# Fitting a minibinder to a hemerythrin-like domain

This site on a hemerythrin-like domain-containing protein from a Gammaproteobacteria bacterium poses a mixed chemical problem. Methionines, leucine and aromatic rings lie beside charged side chains and exposed backbone, so a binder must cover greasy surface without stranding polar groups. The structures and binding outcomes described here come from a predictive model, not from measurement.

Target sequence: MSDFFVVDPAQVPSIAVASMDATHHEEIEVVNEIGRLIKAGQAGKLDREALQAKLDEWIEHTRRHFAHENRLMEEANFAAYGVHSHEHTMVLARLELACKAWQTTGDLDALADYVLVHWPEWFRGHVASMDTMTALYLSRQGVE

Starting binder, 64 residues: QESYSREELRQLHRFFLDFVRDADPEEAEELKRAFLLFAGRYGDDDEAERFFRRFFDEFRDLFQ

Co-folded model of the target and the binder:
Amino acid sequence: MSDFFVVDPAQVPSIAVASMDATHHEEIEVVNEIGRLIKAGQAGKLDREALQAKLDEWIEHTRRHFAHENRLMEEANFAAYGVHSHEHTMVLARLELACKAWQTTGDLDALADYVLVHWPEWFRGHVASMDTMTALYLSRQGVE
Amino acid sequence: QESYSREELRQLHRFFLDFVRDADPEEAEELKRAFLLFAGRYGDDDEAERFFRRFFDEFRDLFQ
Repeated sequence: MSDFFVVDPAQVPSIAVASMDATHHEEIEVVNEIGRLIKAGQAGKLDREALQAKLDEWIEHTRRHFAHENRLMEEANFAAYGVHSHEHTMVLARLELACKAWQTTGDLDALADYVLVHWPEWFRGHVASMDTMTALYLSRQGVE
Repeated sequence: QESYSREELRQLHRFFLDFVRDADPEEAEELKRAFLLFAGRYGDDDEAERFFRRFFDEFRDLFQ
């Protein structure tokens, strides 16, 4: 049974910029695999090396994801760039702290709380709010 | 929970005013919905609540 989702890809709303949509779907593929590894670990079948490798991939993807969106906003002179980029900075710091705490303590339940509860709550809200507003502006500027 | 400066919220307001000026009805509704969702994500922190309360008071006509 491999149908567990942290974020169901069928329920991610499309936004007005296709490159942002594509990046979102790539990221949830990574996060959904992490969620499956965590669930297996909670059931006594922790693959620590696979989990660590996927967390590293997630951090790197998130850095690229936010840098791409920040660059699009800057190039288009998006008036709320500061608000959106500030949120990116805060979320990346939280992600990095959660992964560091896992590496230091091995506390799988704490990692699960972040990955299965807090991050997807943020992601769904962010896509439906800040990313939607940003994509409306960028699309008007011809960004794809 | 996110915390934003008054300058950051003014930036968001400027985007709203500039965008809504030329938006068709569908764009305007999508923007309003997305903004209300954004504001609602930060409503249970006392400092964030004060910022958003002042923001909505200043821009009440946009969100009626």

Each mutant is made from the current lead, initially the starting binder, and compared with it. Swaps are always in the binder, and the residues they touch belong to the target.

## The two contacting helices

What do Q1W, F19D and A34Y do together? Q1 has no steady contact, and A34 rests against S129 and T132. F19 lies against L136, Y137 and R140, with a backbone hydrogen bond to R140. The mutant is expected to be a much weaker binder. Its pose changes: W1 reaches R94 and H118, D19 moves to A79, A80 and G82, and Y34 meets F78, A80, M130 and M133. Tyrosine may be too large for alanine's place, and aspartate suits a greasy patch poorly.

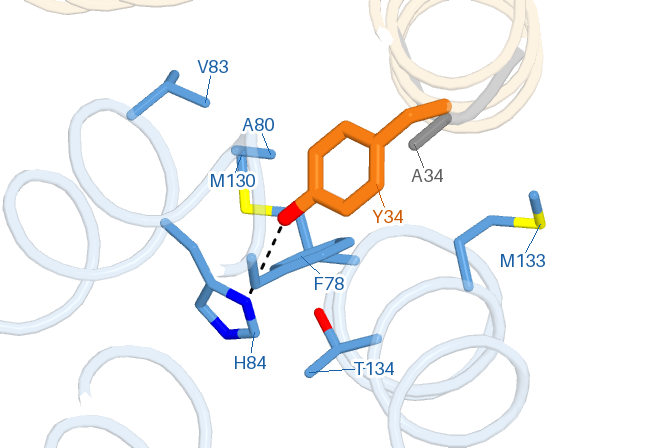
A34Y near target F78, A80, M130 and M133, with the old binder laid onto the new pose; old side chains are gray, new ones orange and target residues blue. Each close-up shows one of several predicted models, with close polar atoms joined by dashes; the description keeps to bonds found in a majority of the models.

How about F19Q with L37Y, replacing the ring beside Y137 and the leucine on A128? The pair is predicted to destabilize the complex greatly. No reliable pose emerges, so contacts cannot explain the result.

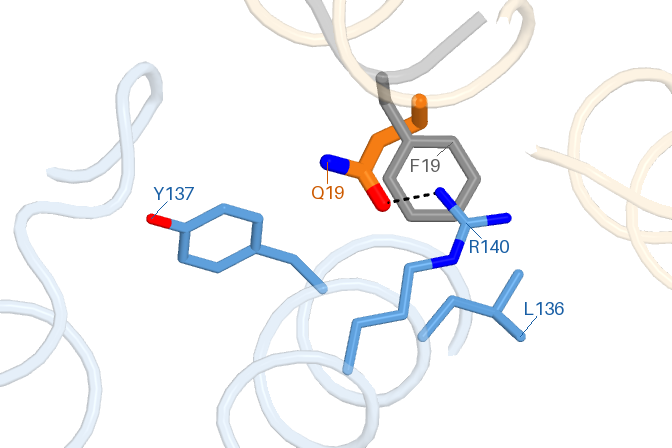
F19Q with target L136, Y137 and R140.

What follows from Q11T, F19M and A34S, given that Q11 hydrogen-bonds to the G82 backbone, F19 covers L136 and A34 faces S129? They are expected to reduce affinity. M19 keeps the ring's partners and S34 bonds to the A128 backbone, but T11 only touches A80, and binder F38 loses V83 and M133. Threonine may be too short to reach G82.

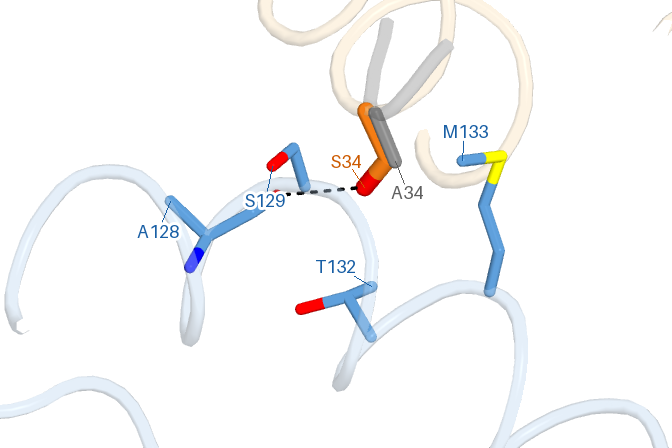
A34S with target A128, S129, T132 and M133.

What happens with L12A, L37V and R41W? L12 touches M133 and L37 touches A128, while R41 forms a salt bridge with E87, bonds to S129 and lies along G125 and H126. A far weaker binder is expected. V37 adds S129, but A12 only grazes the target, W41 shifts to E121, and binder Q11 loses its bond. Lost polar pairing and nonpolar bulk probably both hurt.

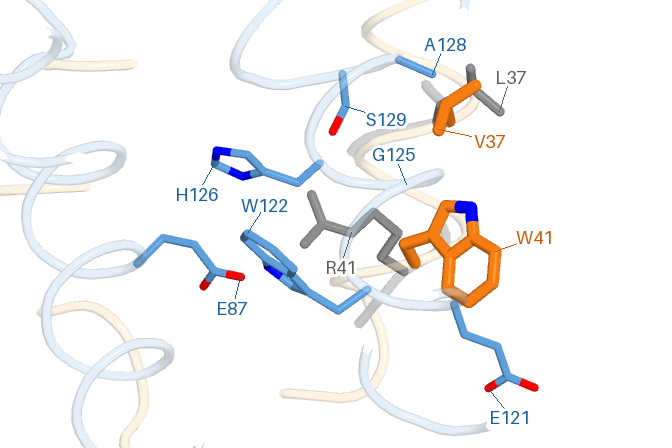
R41W and L37V with target E87, E121, A128 and S129.

And Q11R, A23M and E27P? Q11 bonds to G82, A23 skims R140, and E27 makes a salt bridge with R140. These swaps are expected to reduce affinity sharply, and the model cannot place the binder with confidence. Proline removes the charge and may disturb the second helix.

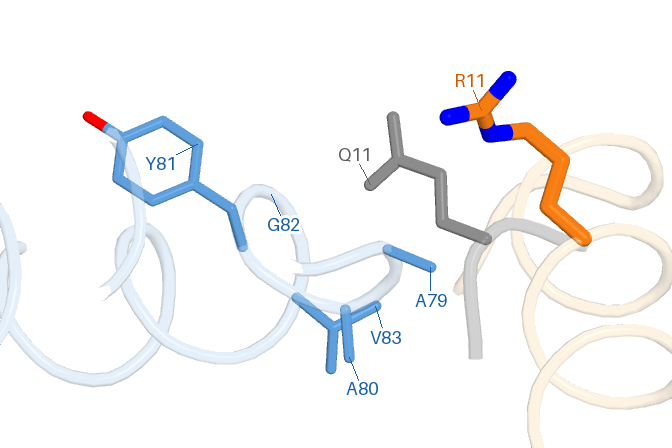
Q11R with target A79 through V83.

## The patch around target M133

What about E8H, V20L and F38L? E8 touches V83 and hydrogen-bonds to H86, V20 has no steady contact, and F38 covers V83, M130 and M133. This mutant is expected to be a stronger binder and becomes the current lead. H8 keeps both neighbors without the bond, L20 stays clear, and L38 meets S129, M130 and M133. Leucine may fit the methionines more easily, though no swap is tested alone.

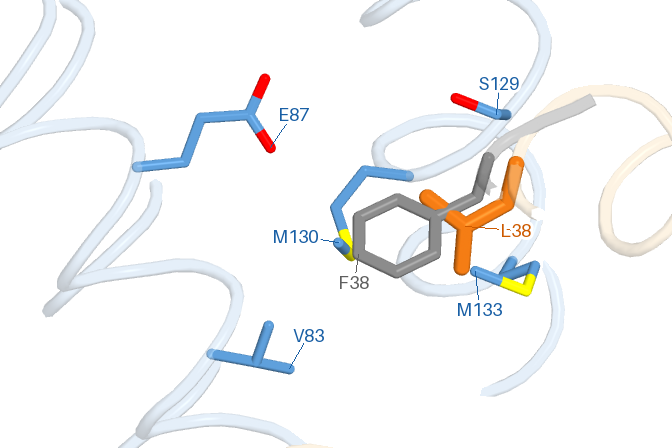
F38L with target V83, S129, M130 and M133.

How do F15Y and F35H fare, where F15 nestles among F78, M133 and Y137, and F35 meets M133 in the starting design? The complex is predicted to be strongly destabilized, and its arrangement is uncertain. Both swaps put polar atoms on hydrophobic rings, which may be costly to bury.

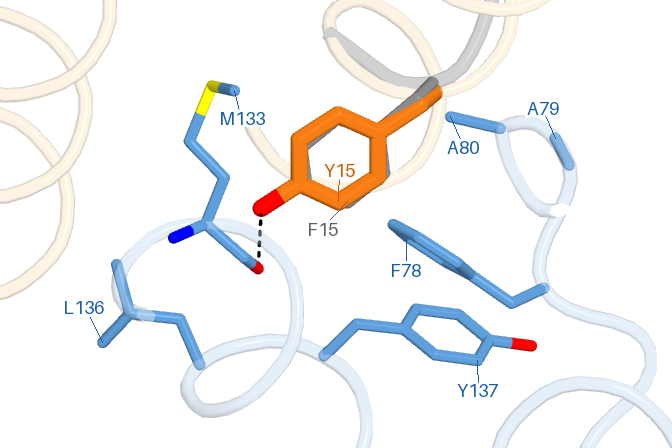
F15Y with target F78, M133 and Y137.

What comes of R14Q, F16N, F19A and L37V? The old residues respectively brush A79, touch M133, cover L136, Y137 and R140, and rest on A128. The combination is expected to reduce affinity. Q14 settles against A79 and V37 adds S129, but N16 loses contact and A19 retains only its backbone bond. Removing the rings probably leaves greasy surface uncovered.

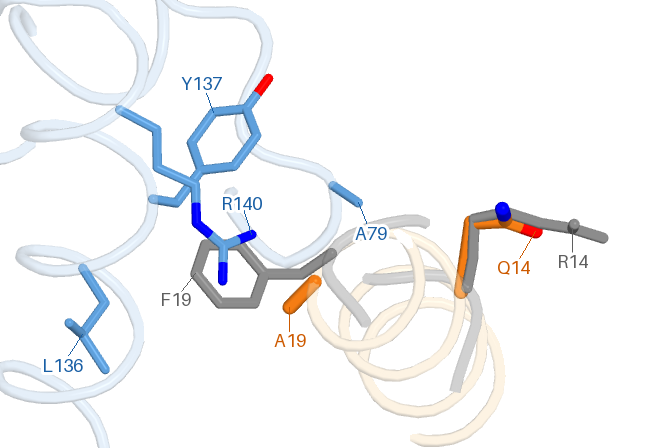
F19A and R14Q with target A79, L136, Y137 and R140.

And E2L, L12F and L37F, with E2 now grazing R94, L12 on V83 and L37 on A128? The mutant is expected to be a weaker binder. L2 reaches E87, F12 spreads across A80, V83, M130 and M133, and F37 adds G125. Binder L38 loses M130, however, so the rings may crowd existing packing.

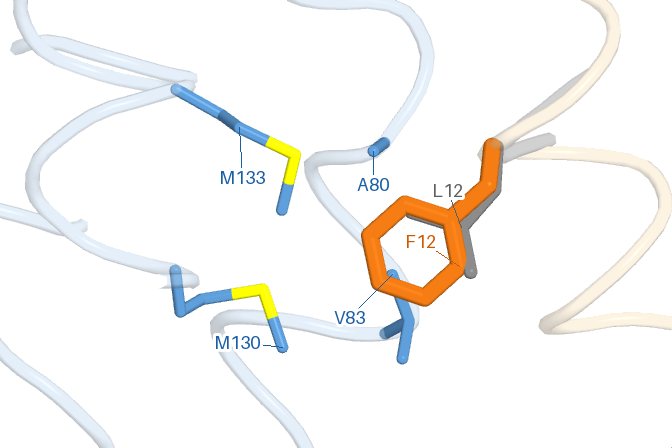
L12F with target A80, V83, M130 and M133.

## The edge at target L136 and R140

What do A23K, E27R and E30K bring? A23 skims R140, E27 pairs with its charge, and E30 lies against T132 and L136. They are predicted to destabilize the complex severely, leaving no trustworthy pose. Positive charges replacing the salt bridge plausibly repel R140.

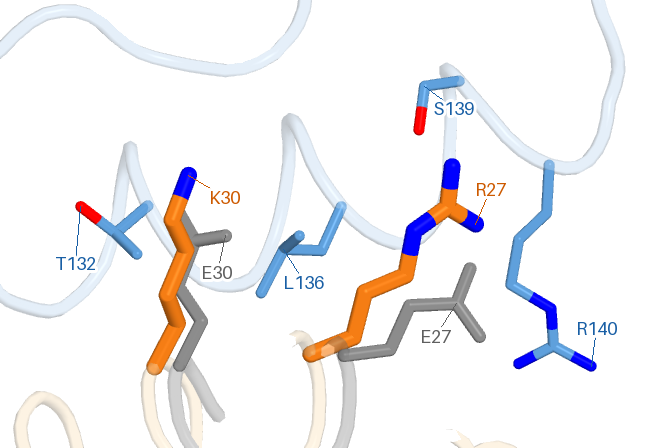
E27R and E30K with target T132, L136 and R140.

What if F19Y and E30N replace two residues that both touch L136? A large drop in affinity is expected. Y19 keeps Y137 and R140 but loses L136 and the backbone bond, while N30 hardly reaches T132 or L136. The hydroxyl may displace the ring, and asparagine may be too short.

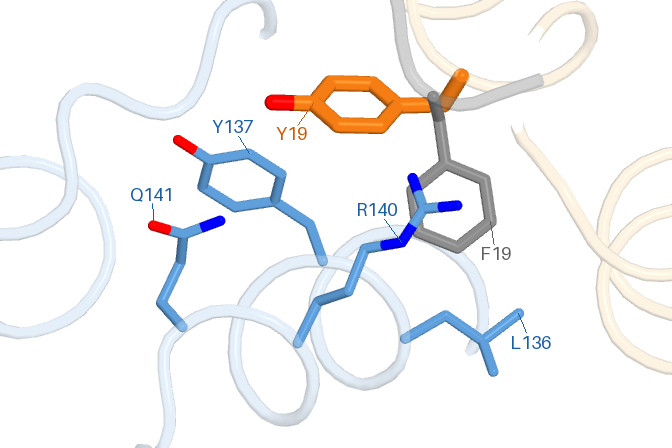
F19Y with target L136, Y137, R140 and Q141.

How does a mutant with F16W, F19L, R41Q and Y42R compare? F16 touches M133, F19 covers L136, Y137 and R140, R41 pairs with E87 and S129, and Y42 now lacks steady contact. It is expected to be a much weaker binder. W16 only brushes M133, L19 trades L136 for M133, and Q41 keeps just G125. R42 takes over the E87 salt bridge, which apparently cannot offset the losses.

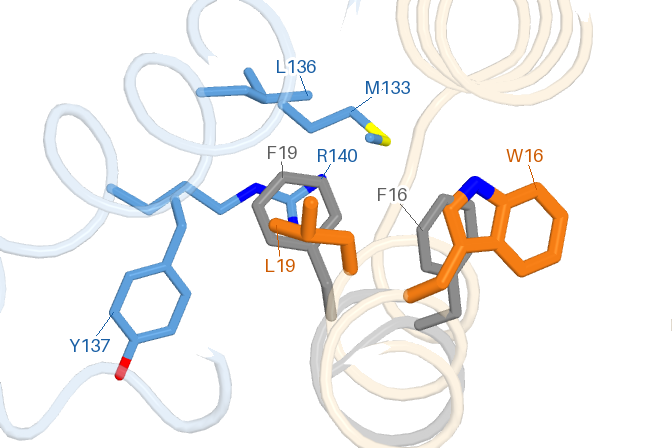
F19L and F16W with target M133, L136, Y137 and R140.

What about H13R, E30R and L37V, where H13 has no steady partner, E30 meets T132 and L136, and L37 meets A128? These are expected to enhance affinity, and all enter the current lead. R13 stays free, V37 adds S129, and R30 keeps L136 while bonding to the backbone of target S14. Arginine's reach may help, but the credit cannot be divided, and V37 also appears in mutants that fare worse.

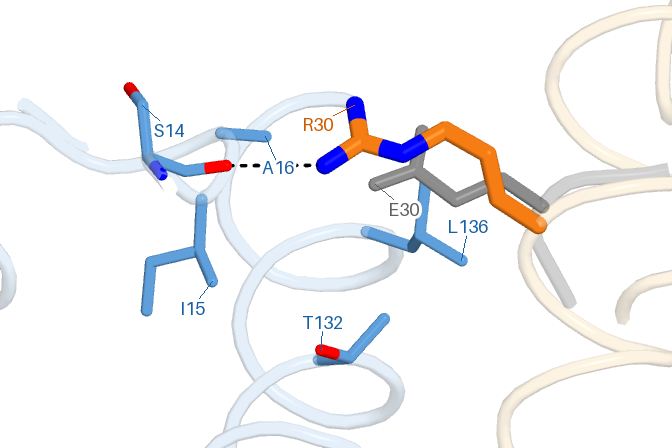
E30R with target S14, T132 and L136.

## Around target G82 and V83

What results from Q11V, F19Q, V37L and L38V? Q11 bonds to the G82 and V83 backbone, F19 covers L136, Y137 and R140, V37 touches A128 and S129, and L38 touches S129 and M130. The complex is predicted to be far less stable. L37 keeps its partners, but V11 merely touches A80 and V83, Q19 only bonds to R140, and V38 loses M130. Polar and nonpolar groups seem misplaced at positions 11 and 19.

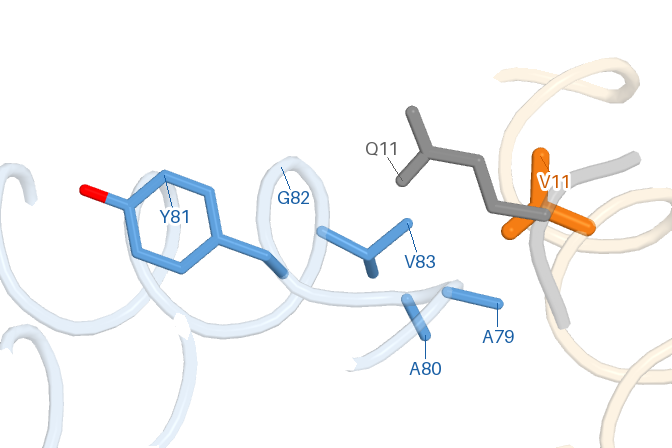
Q11V with target A79 through V83.

And S3Y with Y4I, in the loop where S3 grazes H86 and Y4 touches V83? A stronger binder is expected, and this becomes the current lead. Y3 has no steady contact and I4 keeps V83, so the contacts do not explain the gain.

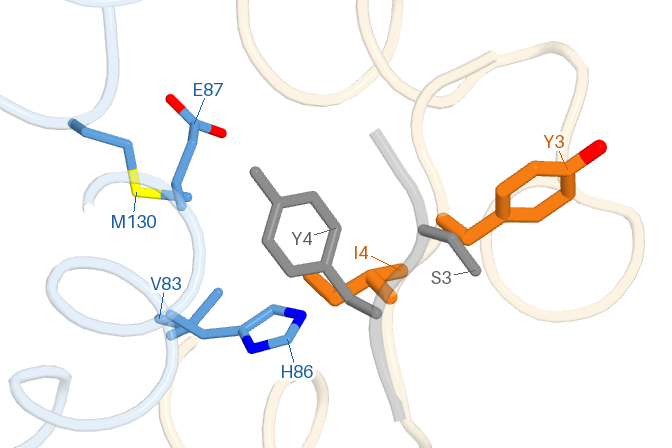
Y4I and S3Y with target V83, H86, E87 and M130.

What do I4L, Q11E, E29R and L62K change? I4 touches V83, Q11 bonds to the G82 and V83 backbone, and the other two have no steady contact. The swaps are predicted to stabilize the complex and are kept. L4 only skims V83, while R29 and K62 stay clear. E11 retains the bonds and fits against G82. Binder F16 and L38 regain M133 as L12 and L31 lose it. A carboxylate may suit backbone NH groups, though its effect is not isolated.

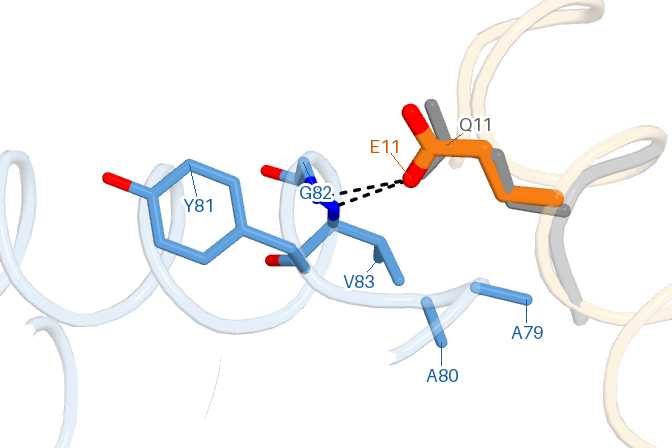
Q11E with target A79 through V83.

## What the target wants

That mutant is the best overall, with a confidently modelled interface, and is expected to be a much stronger binder than the starting design.

Final binder: QEYLSREHLRELRRFFLDFLRDADPEEARRLKRAFLVLAGRYGDDDEAERFFRRFFDEFRDKFQ

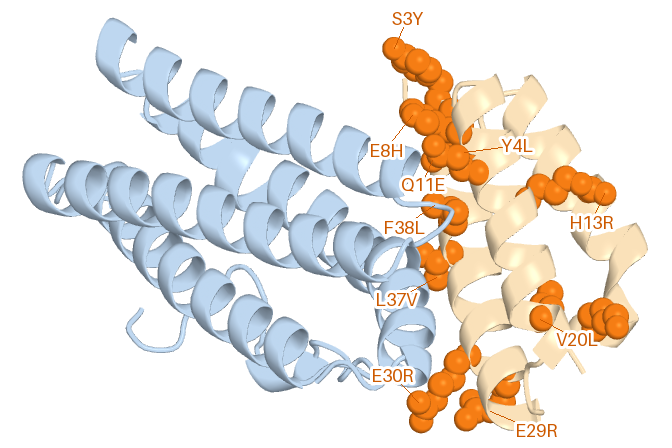
The final complex, with the target pale blue, the binder pale orange and side chains that differ from the start as orange spheres.

The predictions favor a hydrophobic center, with binder F15, F16 and F19 covering target F78, M133, L136 and Y137. Every mutant replacing F19 fares worse, though always alongside other swaps. Leucines at binder positions 12, 31 and 38 fill out this face, while small A34 and V37 fit against target S129.

Around that center, the predictions favor binder E27 opposite target R140, binder R41 opposite target E87 and S129, and a long side chain at 30 over target L136. At binder position 11 they favor glutamate or glutamine for the target's G82 and V83 backbone, with binder H8 nearby against target H86. They disfavor polar replacements for the central phenylalanines, large rings at 12, 34 or 37, and loss of either salt bridge.